# Editing a minibinder against an Acinetobacter phage-like protein

The target was a phage-like protein from Acinetobacter, or possibly one domain of it.

Target sequence: MKNIKDLKRVTKIGAAIRRELVWQQGANEDNLDFLRETSGDPDVQIGDVVDIKAEVYIKKLSFKAARDASKSFHWKINEKDIEASELKSVDADRLQASHLCGTICVDSAGTPFFDNLEAVYDSEPSFINALYKLADEINNFMGKSQKKSSSDMNSSSSSLHVESAEEHLKKPNET

Starting binder: MDEEEFIRLLRAVLRLQGEGRSEEENEEIARRAVEQFRLMTEQERQFVIRQLSRQLRRLEAAQ

Predicted starting complex, target first:
Amino acid sequence: MKNIKDLKRVTKIGAAIRRELVWQQGANEDNLDFLRETSGDPDVQIGDVVDIKAEVYIKKLSFKAARDASKSFHWKINEKDIEASELKSVDADRLQASHLCGTICVDSAGTPFFDNLEAVYDSEPSFINALYKLADEINNFMGKSQKKSSSDMNSSSSSLHVESAEEHLKKPNET
Amino acid sequence: MDEEEFIRLLRAVLRLQGEGRSEEENEEIARRAVEQFRLMTEQERQFVIRQLSRQLRRLEAAQ
């Protein structure tokens, strides 16, 4: 039996989790020495693509940060006929950047790596994509479902659908 | 699942809105939105699913 007080300590956004980040970085004049040193390959040349490893810290997205990220959805709400409301657009870059700003840290204390959305926008795309993959592994932003190449055992659990359905009335049991 | 239905609907709406994105890009956008969908209340999730469904039907009819 779990005491709700103990759950509060466990569920509080706290220490960021250390992970190894790997991404492919293109070499340029500004980063060549860094890439040679970090990769351990002194023969890296400008224009090469190098696998780079670094440590990053990743925390769970806080509730507030998640709500801020939801501002990336732009709905056209029809106040006179709510059923005519439509999705105007999704700002995909802002959504990705908001998730990263809220989760990527420089230390276990949770100090943010990115100061703002613009810092994400100015970053190398391969770096951002690798970071997002790691953040998604920790936060499950994208709703993973692959790991269970599982059978349809759970279709029998839809027998629990029992009901509540009872039904009554409509049950567009459209499965 | 509501999440799978959300992804399917959002991807389809994005595709038919015709903003020049590839299907792969639309899939990625729809997947990135799953966390935001999970944070919604049940009423909000039902609203989003319903409105995306209606919008998709309108877009398909306009083809």

All structures and effects on binding here came from a prediction model, so they are plausible guesses rather than measurements.

## 1. R32Y

In the binder's second helix, R32 lay against target L95, Q96 and Y132 and hydrogen-bonded to Q96. Tyrosine here was predicted to be strongly deleterious, and the starting design remained the parent. The model could not place the variant reliably. A rigid ring probably could not copy arginine's combination of flexible packing and a polar tip.

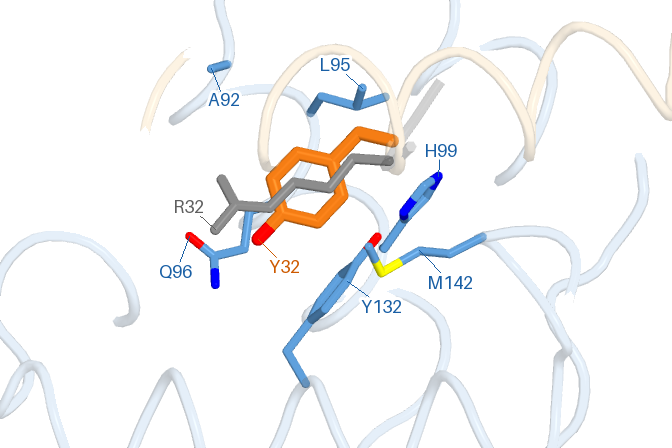
R32Y overlaid on the parent's pose, with the old side chain gray, the new one orange and target residues, including L95, Q96 and Y132, blue. Only one of the repeated predictions is pictured each time, with dashes for its possible hydrogen bonds; only those that persist from model to model count as bonds in the text.

## 2. Q17L, Q36F and L39V

Binder Q17, in helix 1, hydrogen-bonded to the backbone of target L87. In helix 2, Q36 bonded to target S70, H99 and the A66 backbone while resting against A69, F73 and L95, and binder L39 touched target A66. Predicted binding was weaker with these edits.

In a shifted pose, L17 only grazed target L87 and K88, F36 met S70, and V39 touched F63 and A66. Some packing appeared elsewhere, but the losses included binder E35's backbone bond to target F141. The nonpolar replacements likely did not make up for the glutamines' hydrogen bonds.

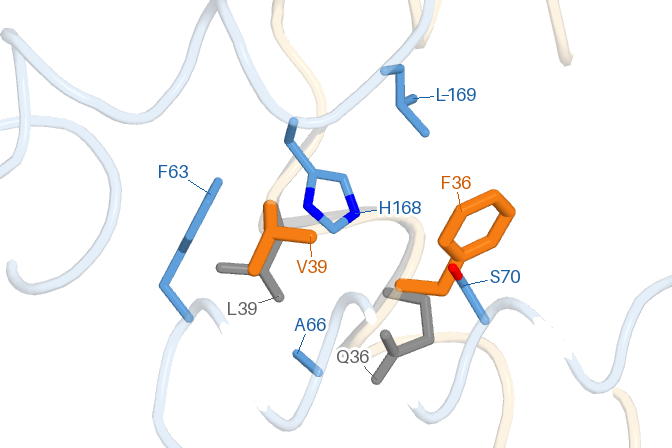
Q36F and L39V near target F63, A66 and S70, with the parent overlaid on the new pose.

## 3. E28Q, Q36F and R54P

Binder E28 only brushed target M142, Q36 bonded to target A66, S70 and H99, and R54 in helix 3 formed a salt bridge with target E83. This combination was expected to hurt, and it gave no trustworthy pose. Phenylalanine lacks glutamine's polar group and proline tends to disrupt helices, so either could have contributed.

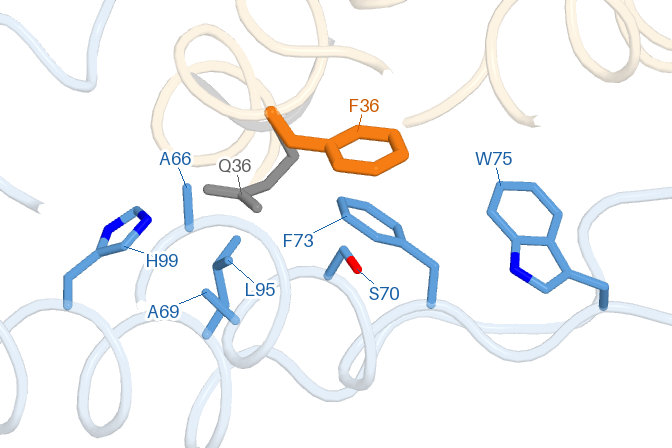
Q36F among target A66, S70, F73 and H99.

## 4. R31F, V34H and R54V

R31 and V34, a turn apart on binder helix 2, both leaned on target M142, while R54 paired with target E83. By the model, the variant was far less likely to bind. Its placement was uncertain, perhaps because the edits disturbed both main binding helices at once.

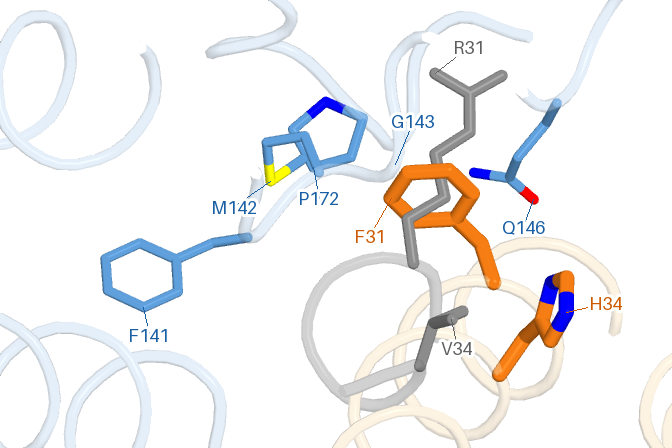
R31F and V34H beside target F141, M142 and G143.

## 5. Q36L

This edit changed only the glutamine that bonded to target A66, S70 and H99. It was predicted to be deleterious. The binder moved, and L36 sat against target A69, S70, F73 and L95. Leucine thus kept much of the packing, which suggested that the amide's hydrogen bonds were what mattered.

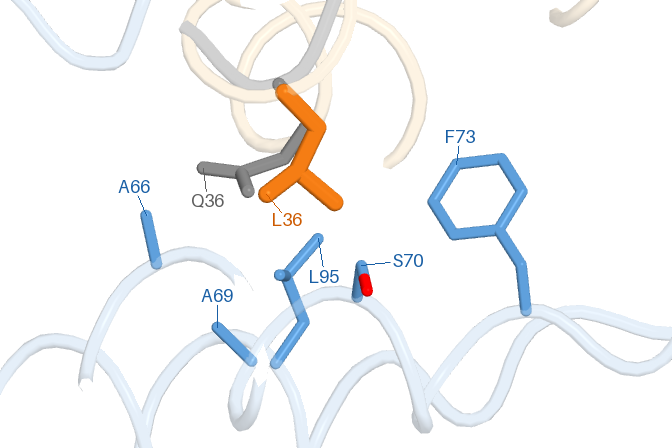
Q36L near target A69, S70, F73 and L95, with the parent overlaid on the new pose.

## 6. E35A, Q36L and V48L

Binder E35 touched target F141 and shared a backbone hydrogen bond with it, Q36 held its polar contacts, and V48 in helix 3 rested on target W75. Predicted binding weakened.

Although the pose changed, A35 kept both interactions with target F141 and L48 still met target W75. L36 only packed, and binder V34 left target M142. Since Q36L had hurt alone, it was a likely contributor.

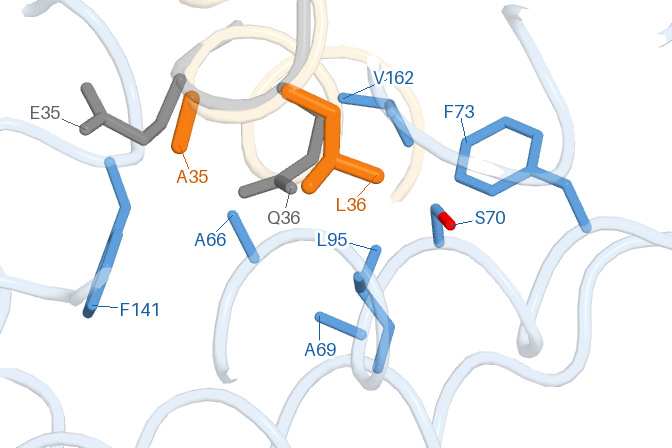
Q36L and E35A near target S70, F73 and F141, with the parent overlaid on the new pose.

## 7. R31E, A33K and Q51Y

Binder R31 contacted target M142, A33 sat against target F73, and Q51 in helix 3 hydrogen-bonded to the target backbone at E83 and S85. The edits were expected to hurt badly. No dependable complex emerged. A charge reversal, a lysine in an alanine-sized space and a bulky ring were all possible causes.

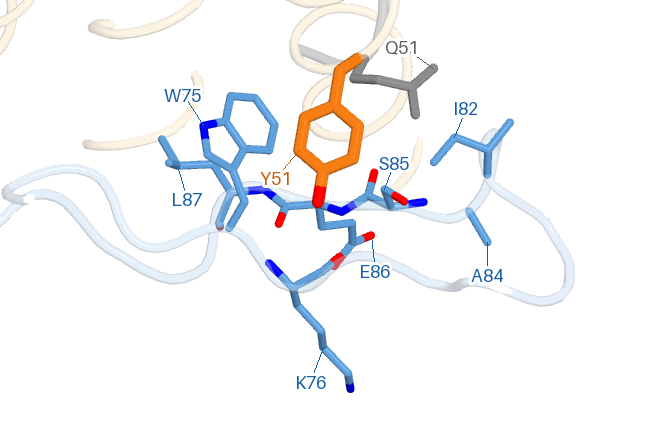
Q51Y on the parent's pose, near target W75, I82 and S85.

## 8. V34A, L39G and F47R

Binder V34, L39 and F47 made nonpolar contacts with target M142, A66 and I82, respectively. Predicted binding was much weaker after their replacement, and the model settled on no clear arrangement. Each edit removed hydrophobic surface and glycine also favors helices poorly, so the costs may have added up.

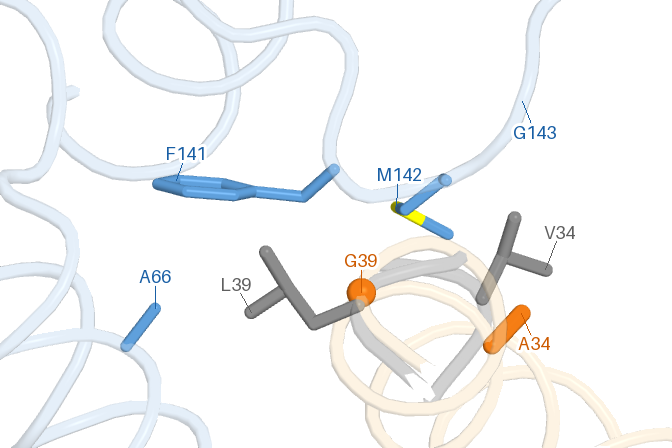
L39G and V34A on the parent's pose, near target A66 and M142.

## 9. V34A, F47K and Q51H

In the parent, V34 touched target M142, F47 covered target I82, and Q51 bonded to the nearby target backbone. This set was predicted to be highly deleterious, and its new contacts could not be read. Like the previous variant, it shortened V34 and put a charge in place of F47, so lost hydrophobic packing was a plausible shared cause.

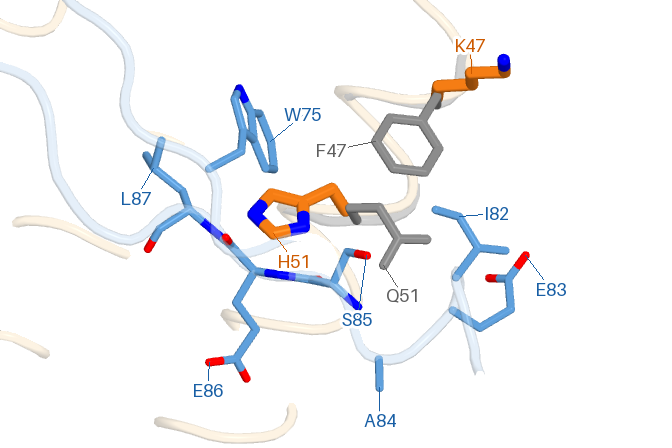
Q51H and F47K on the parent's pose, near target W75, I82 and E83.

## 10. R38Y

Binder R38, late in helix 2, hydrogen-bonded to the backbone of target N140. Tyrosine made binding far less likely, by the model, and left the pose unresolved. Arginine is well suited to reaching a backbone carbonyl, and tyrosine probably could not put its hydroxyl in the same place.

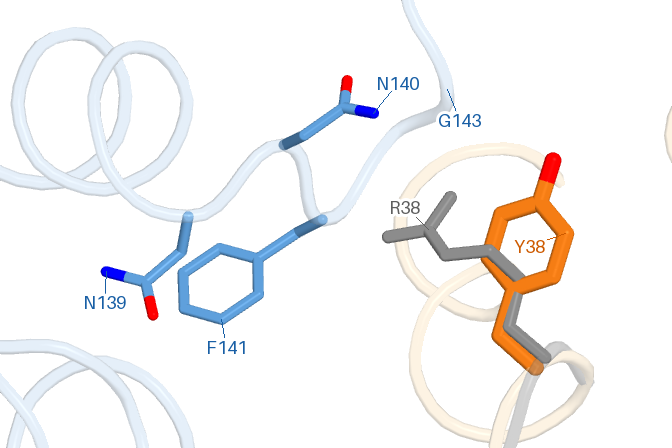
R38Y on the parent's pose, near target N139, N140 and F141.

## 11. E19D, E35N and Q51F

Binder E19 sat in a loop without lasting target contact, E35 engaged target F141, and Q51 bonded to target E83 and S85. Together the edits were expected to hurt.

D19 still made no steady contact, and N35 touched target F141 without the backbone bond. F51 reached target W75 and I82, but binder F47 lost I82 and V34 lost target M142. The new ring may simply have displaced an existing contact while hydrogen bonds were given up.

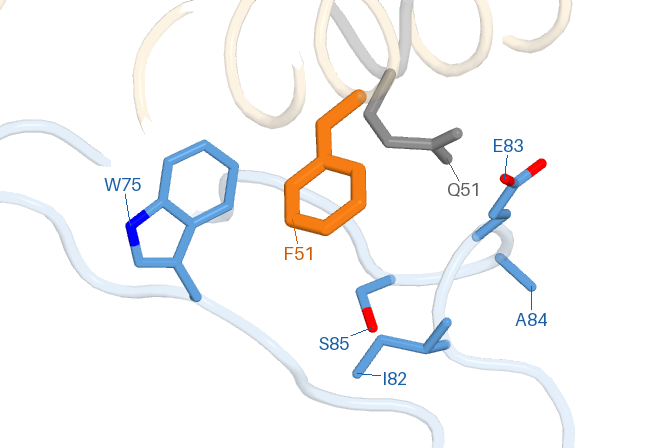
Q51F beside target W75, I82 and E83.

## 12. R58L

Toward the end of helix 3, binder R58 lay along target E86 and formed a salt bridge with it. Predicted binding fell sharply with leucine, and no reliable pose was found. The likely reason was that a short, uncharged side chain could not pair with the glutamate.

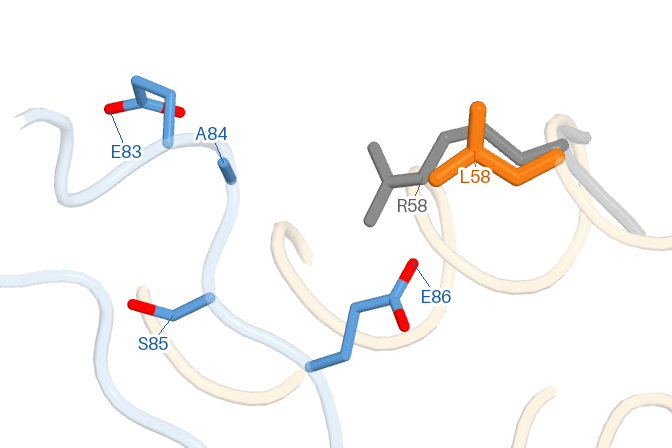
R58L on the parent's pose, near target E83, A84, S85 and E86.

## 13. R32P, R54Q and R58H

Binder R32 bonded to target Q96, while R54 and R58 paired with target E83 and E86. Replacing them was predicted to be severely deleterious. The model could not position this binder with confidence. Other edits at 32 and 58 had already hurt alone, and here proline probably distorted helix 2 as well.

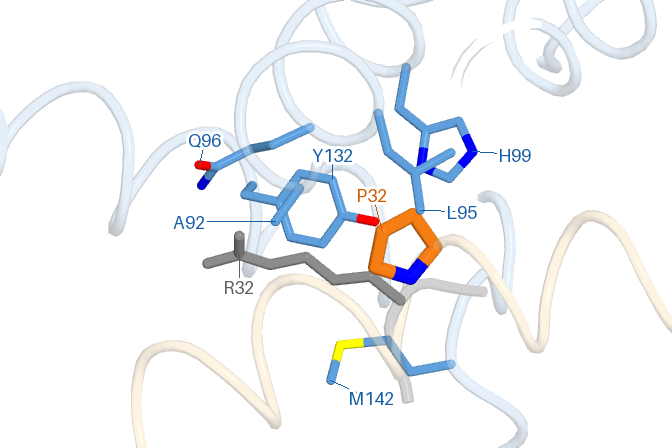
R32P on the parent's pose, near target L95, Q96 and Y132.

## 14. R31D

Binder R31 rested against target M142. With aspartate there, the design was much less likely to bind, by the model, and its pose was unclear. Aspartate lacks the long aliphatic stem that suits a methionine neighbor and is a poorer helix former, although the lost contact alone hardly explained so large a drop.

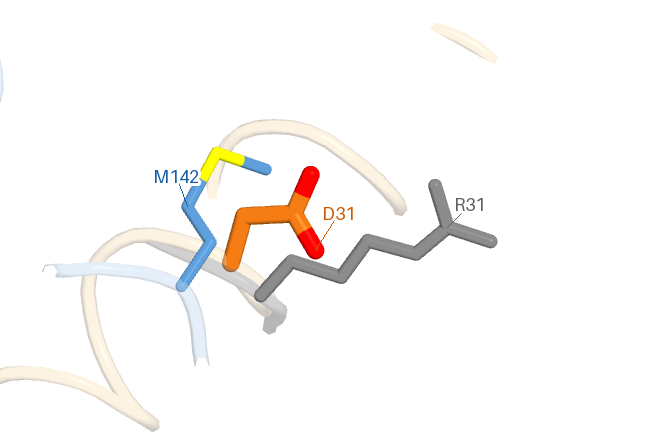
R31D on the parent's pose, next to target M142.

## 15. L52F

Binder L52, in helix 3, nestled against target W75 and L87. Phenylalanine was expected to hurt greatly. No convincing complex was modelled. Because the edit preserved hydrophobic character, size or shape was the likelier problem, either against the target or within the binder.

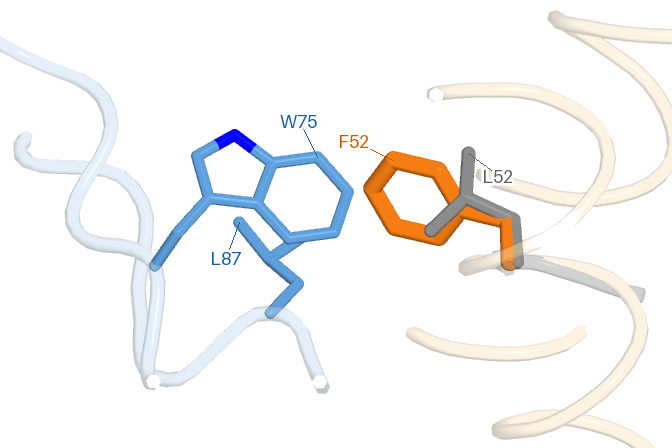
L52F on the parent's pose, next to target W75 and L87.

## 16. E4Q, L39F and Q51I

Binder E4, in helix 1, had no persistent target contact. L39 touched target A66, and Q51 bonded to the backbone of target E83 and S85. Predicted binding was far stronger, and this variant became the parent.

In an adjusted pose, F39 covered target F63 as well as A66, I51 lay against target E83 and S85, and Q4 remained unengaged. Binder E35 and R50 added packing against target L61 and E83, respectively. Better nonpolar fit probably outweighed the lost hydrogen bonds, but no edit could be credited individually.

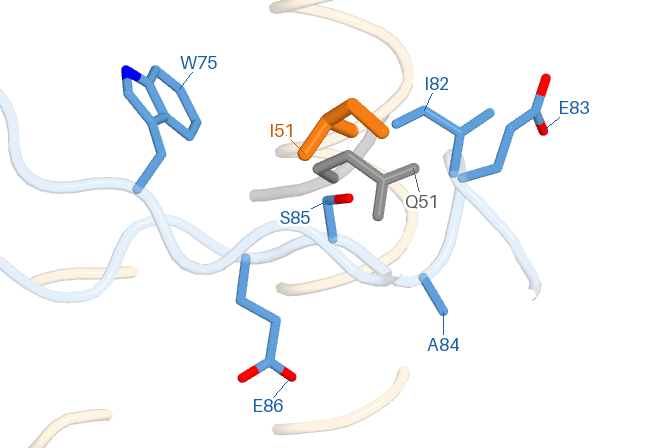
Q51I near target W75, E83 and S85.

## 17. Q36L

In the new parent, Q36 still hydrogen-bonded to target A66, S70 and H99. Leucine was predicted to be deleterious here too and was not kept. L36 contacted target A69, S70, F73 and L95, while the binder shifted and its R54 lost the salt bridge to target E83. The same outcome on a different background strengthened the case that this site favored a polar side chain.

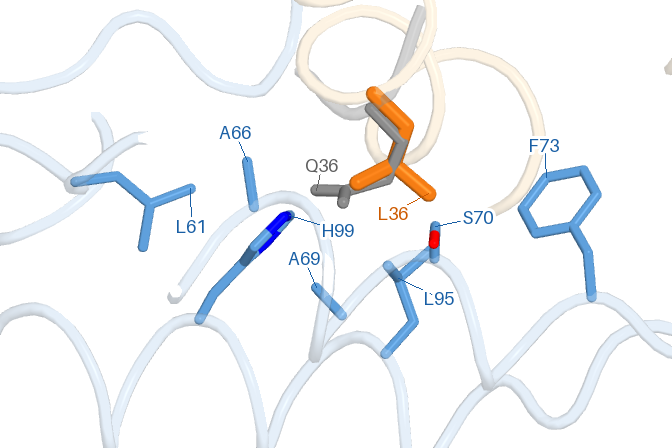
Q36L among target A66, S70, F73 and H99.

## 18. E35V

Binder E35 lay against target L61 and F141, with a backbone bond to F141 but no salt bridge. Valine was predicted to be beneficial, and the edit was carried forward.

The pose moved, and V35 touched target H99 and F141 with the backbone bond intact. A compact nonpolar group probably suited these neighbors better than an unpaired charge. Alanine and asparagine had appeared here only alongside other edits, so their own effects remained unknown.

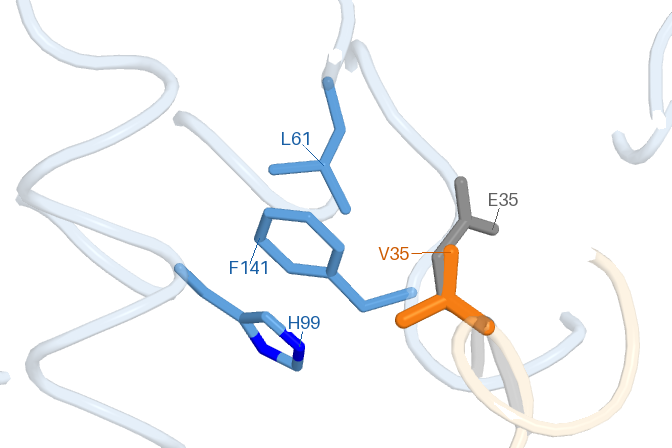
E35V near target L61, H99 and F141, with the parent overlaid on the new pose.

## 19. R54Y

In this parent, R54 formed a salt bridge with target D81 and lay against E83 and A84. Tyrosine was expected to hurt, so the parent stayed unchanged.

Y54 touched and hydrogen-bonded to target E83 in a shifted pose. Despite some new contacts nearby, binder R50 lost its salt bridge to E83, and binder F39 and R58 lost packing against target L61 and E86. A neutral hydrogen bond was probably a poor trade for charge pairing along this acidic stretch.

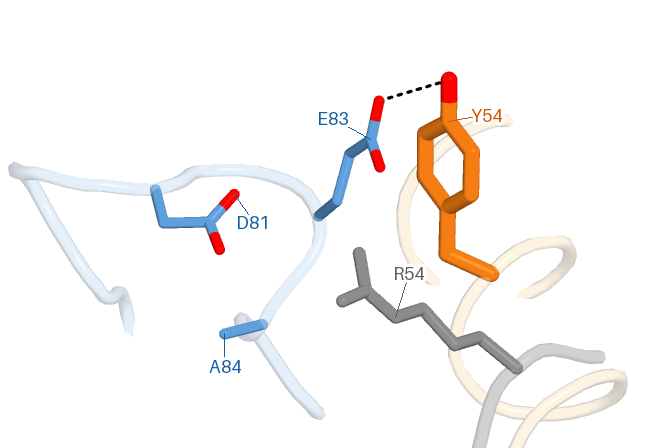
R54Y beside target D81, E83 and A84.

## The final design and what the predictions favored

The best design was variant 18, carrying E4Q, E35V, L39F and Q51I. Its modelled interface was confident, and its predicted binding was far stronger than that of the start.

Final binder: MDEQEFIRLLRAVLRLQGEGRSEEENEEIARRAVVQFRFMTEQERQFVIRILSRQLRRLEAAQ

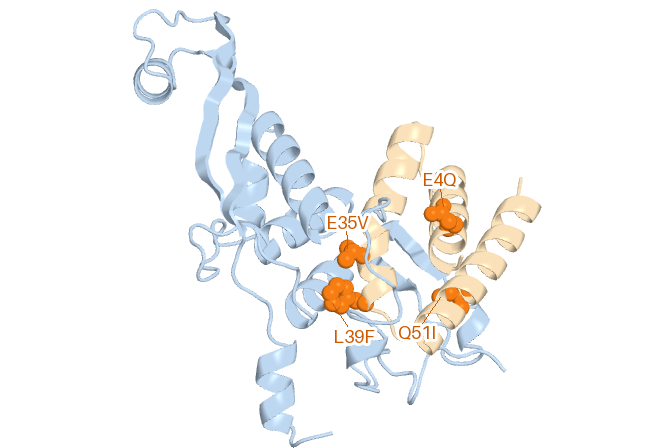
The final complex, with the target pale blue, the binder pale orange and the side chains changed from the start as orange spheres.

Binder helices 2 and 3 carried most of the interface. On helix 2, the predictions favored glutamine at 36 for hydrogen bonds to target A66, S70 and H99, and long arginines at 31, 32 and 38 to reach target M142, Q96 and N140. They also favored a small nonpolar valine at 35 against target F141. Phenylalanine at 39, against target F63 and A66, belonged to the best combination but was never tested alone.

On helix 3, they favored positive charge at 54 and 58, facing the target's acidic D81, E83 and E86, with binder R50 also pairing there. Binder F47, I51 and L52 supplied hydrophobic packing around target W75, I82 and L87, though only position 52 was tested in isolation.

The changes to avoid, by the model, were hydrophobic replacements for binder Q36, loss of the interface arginines, and phenylalanine at 52. Combined edits also argued, less firmly, against prolines in these helices, positive charge at 47 and aromatic rings at 51.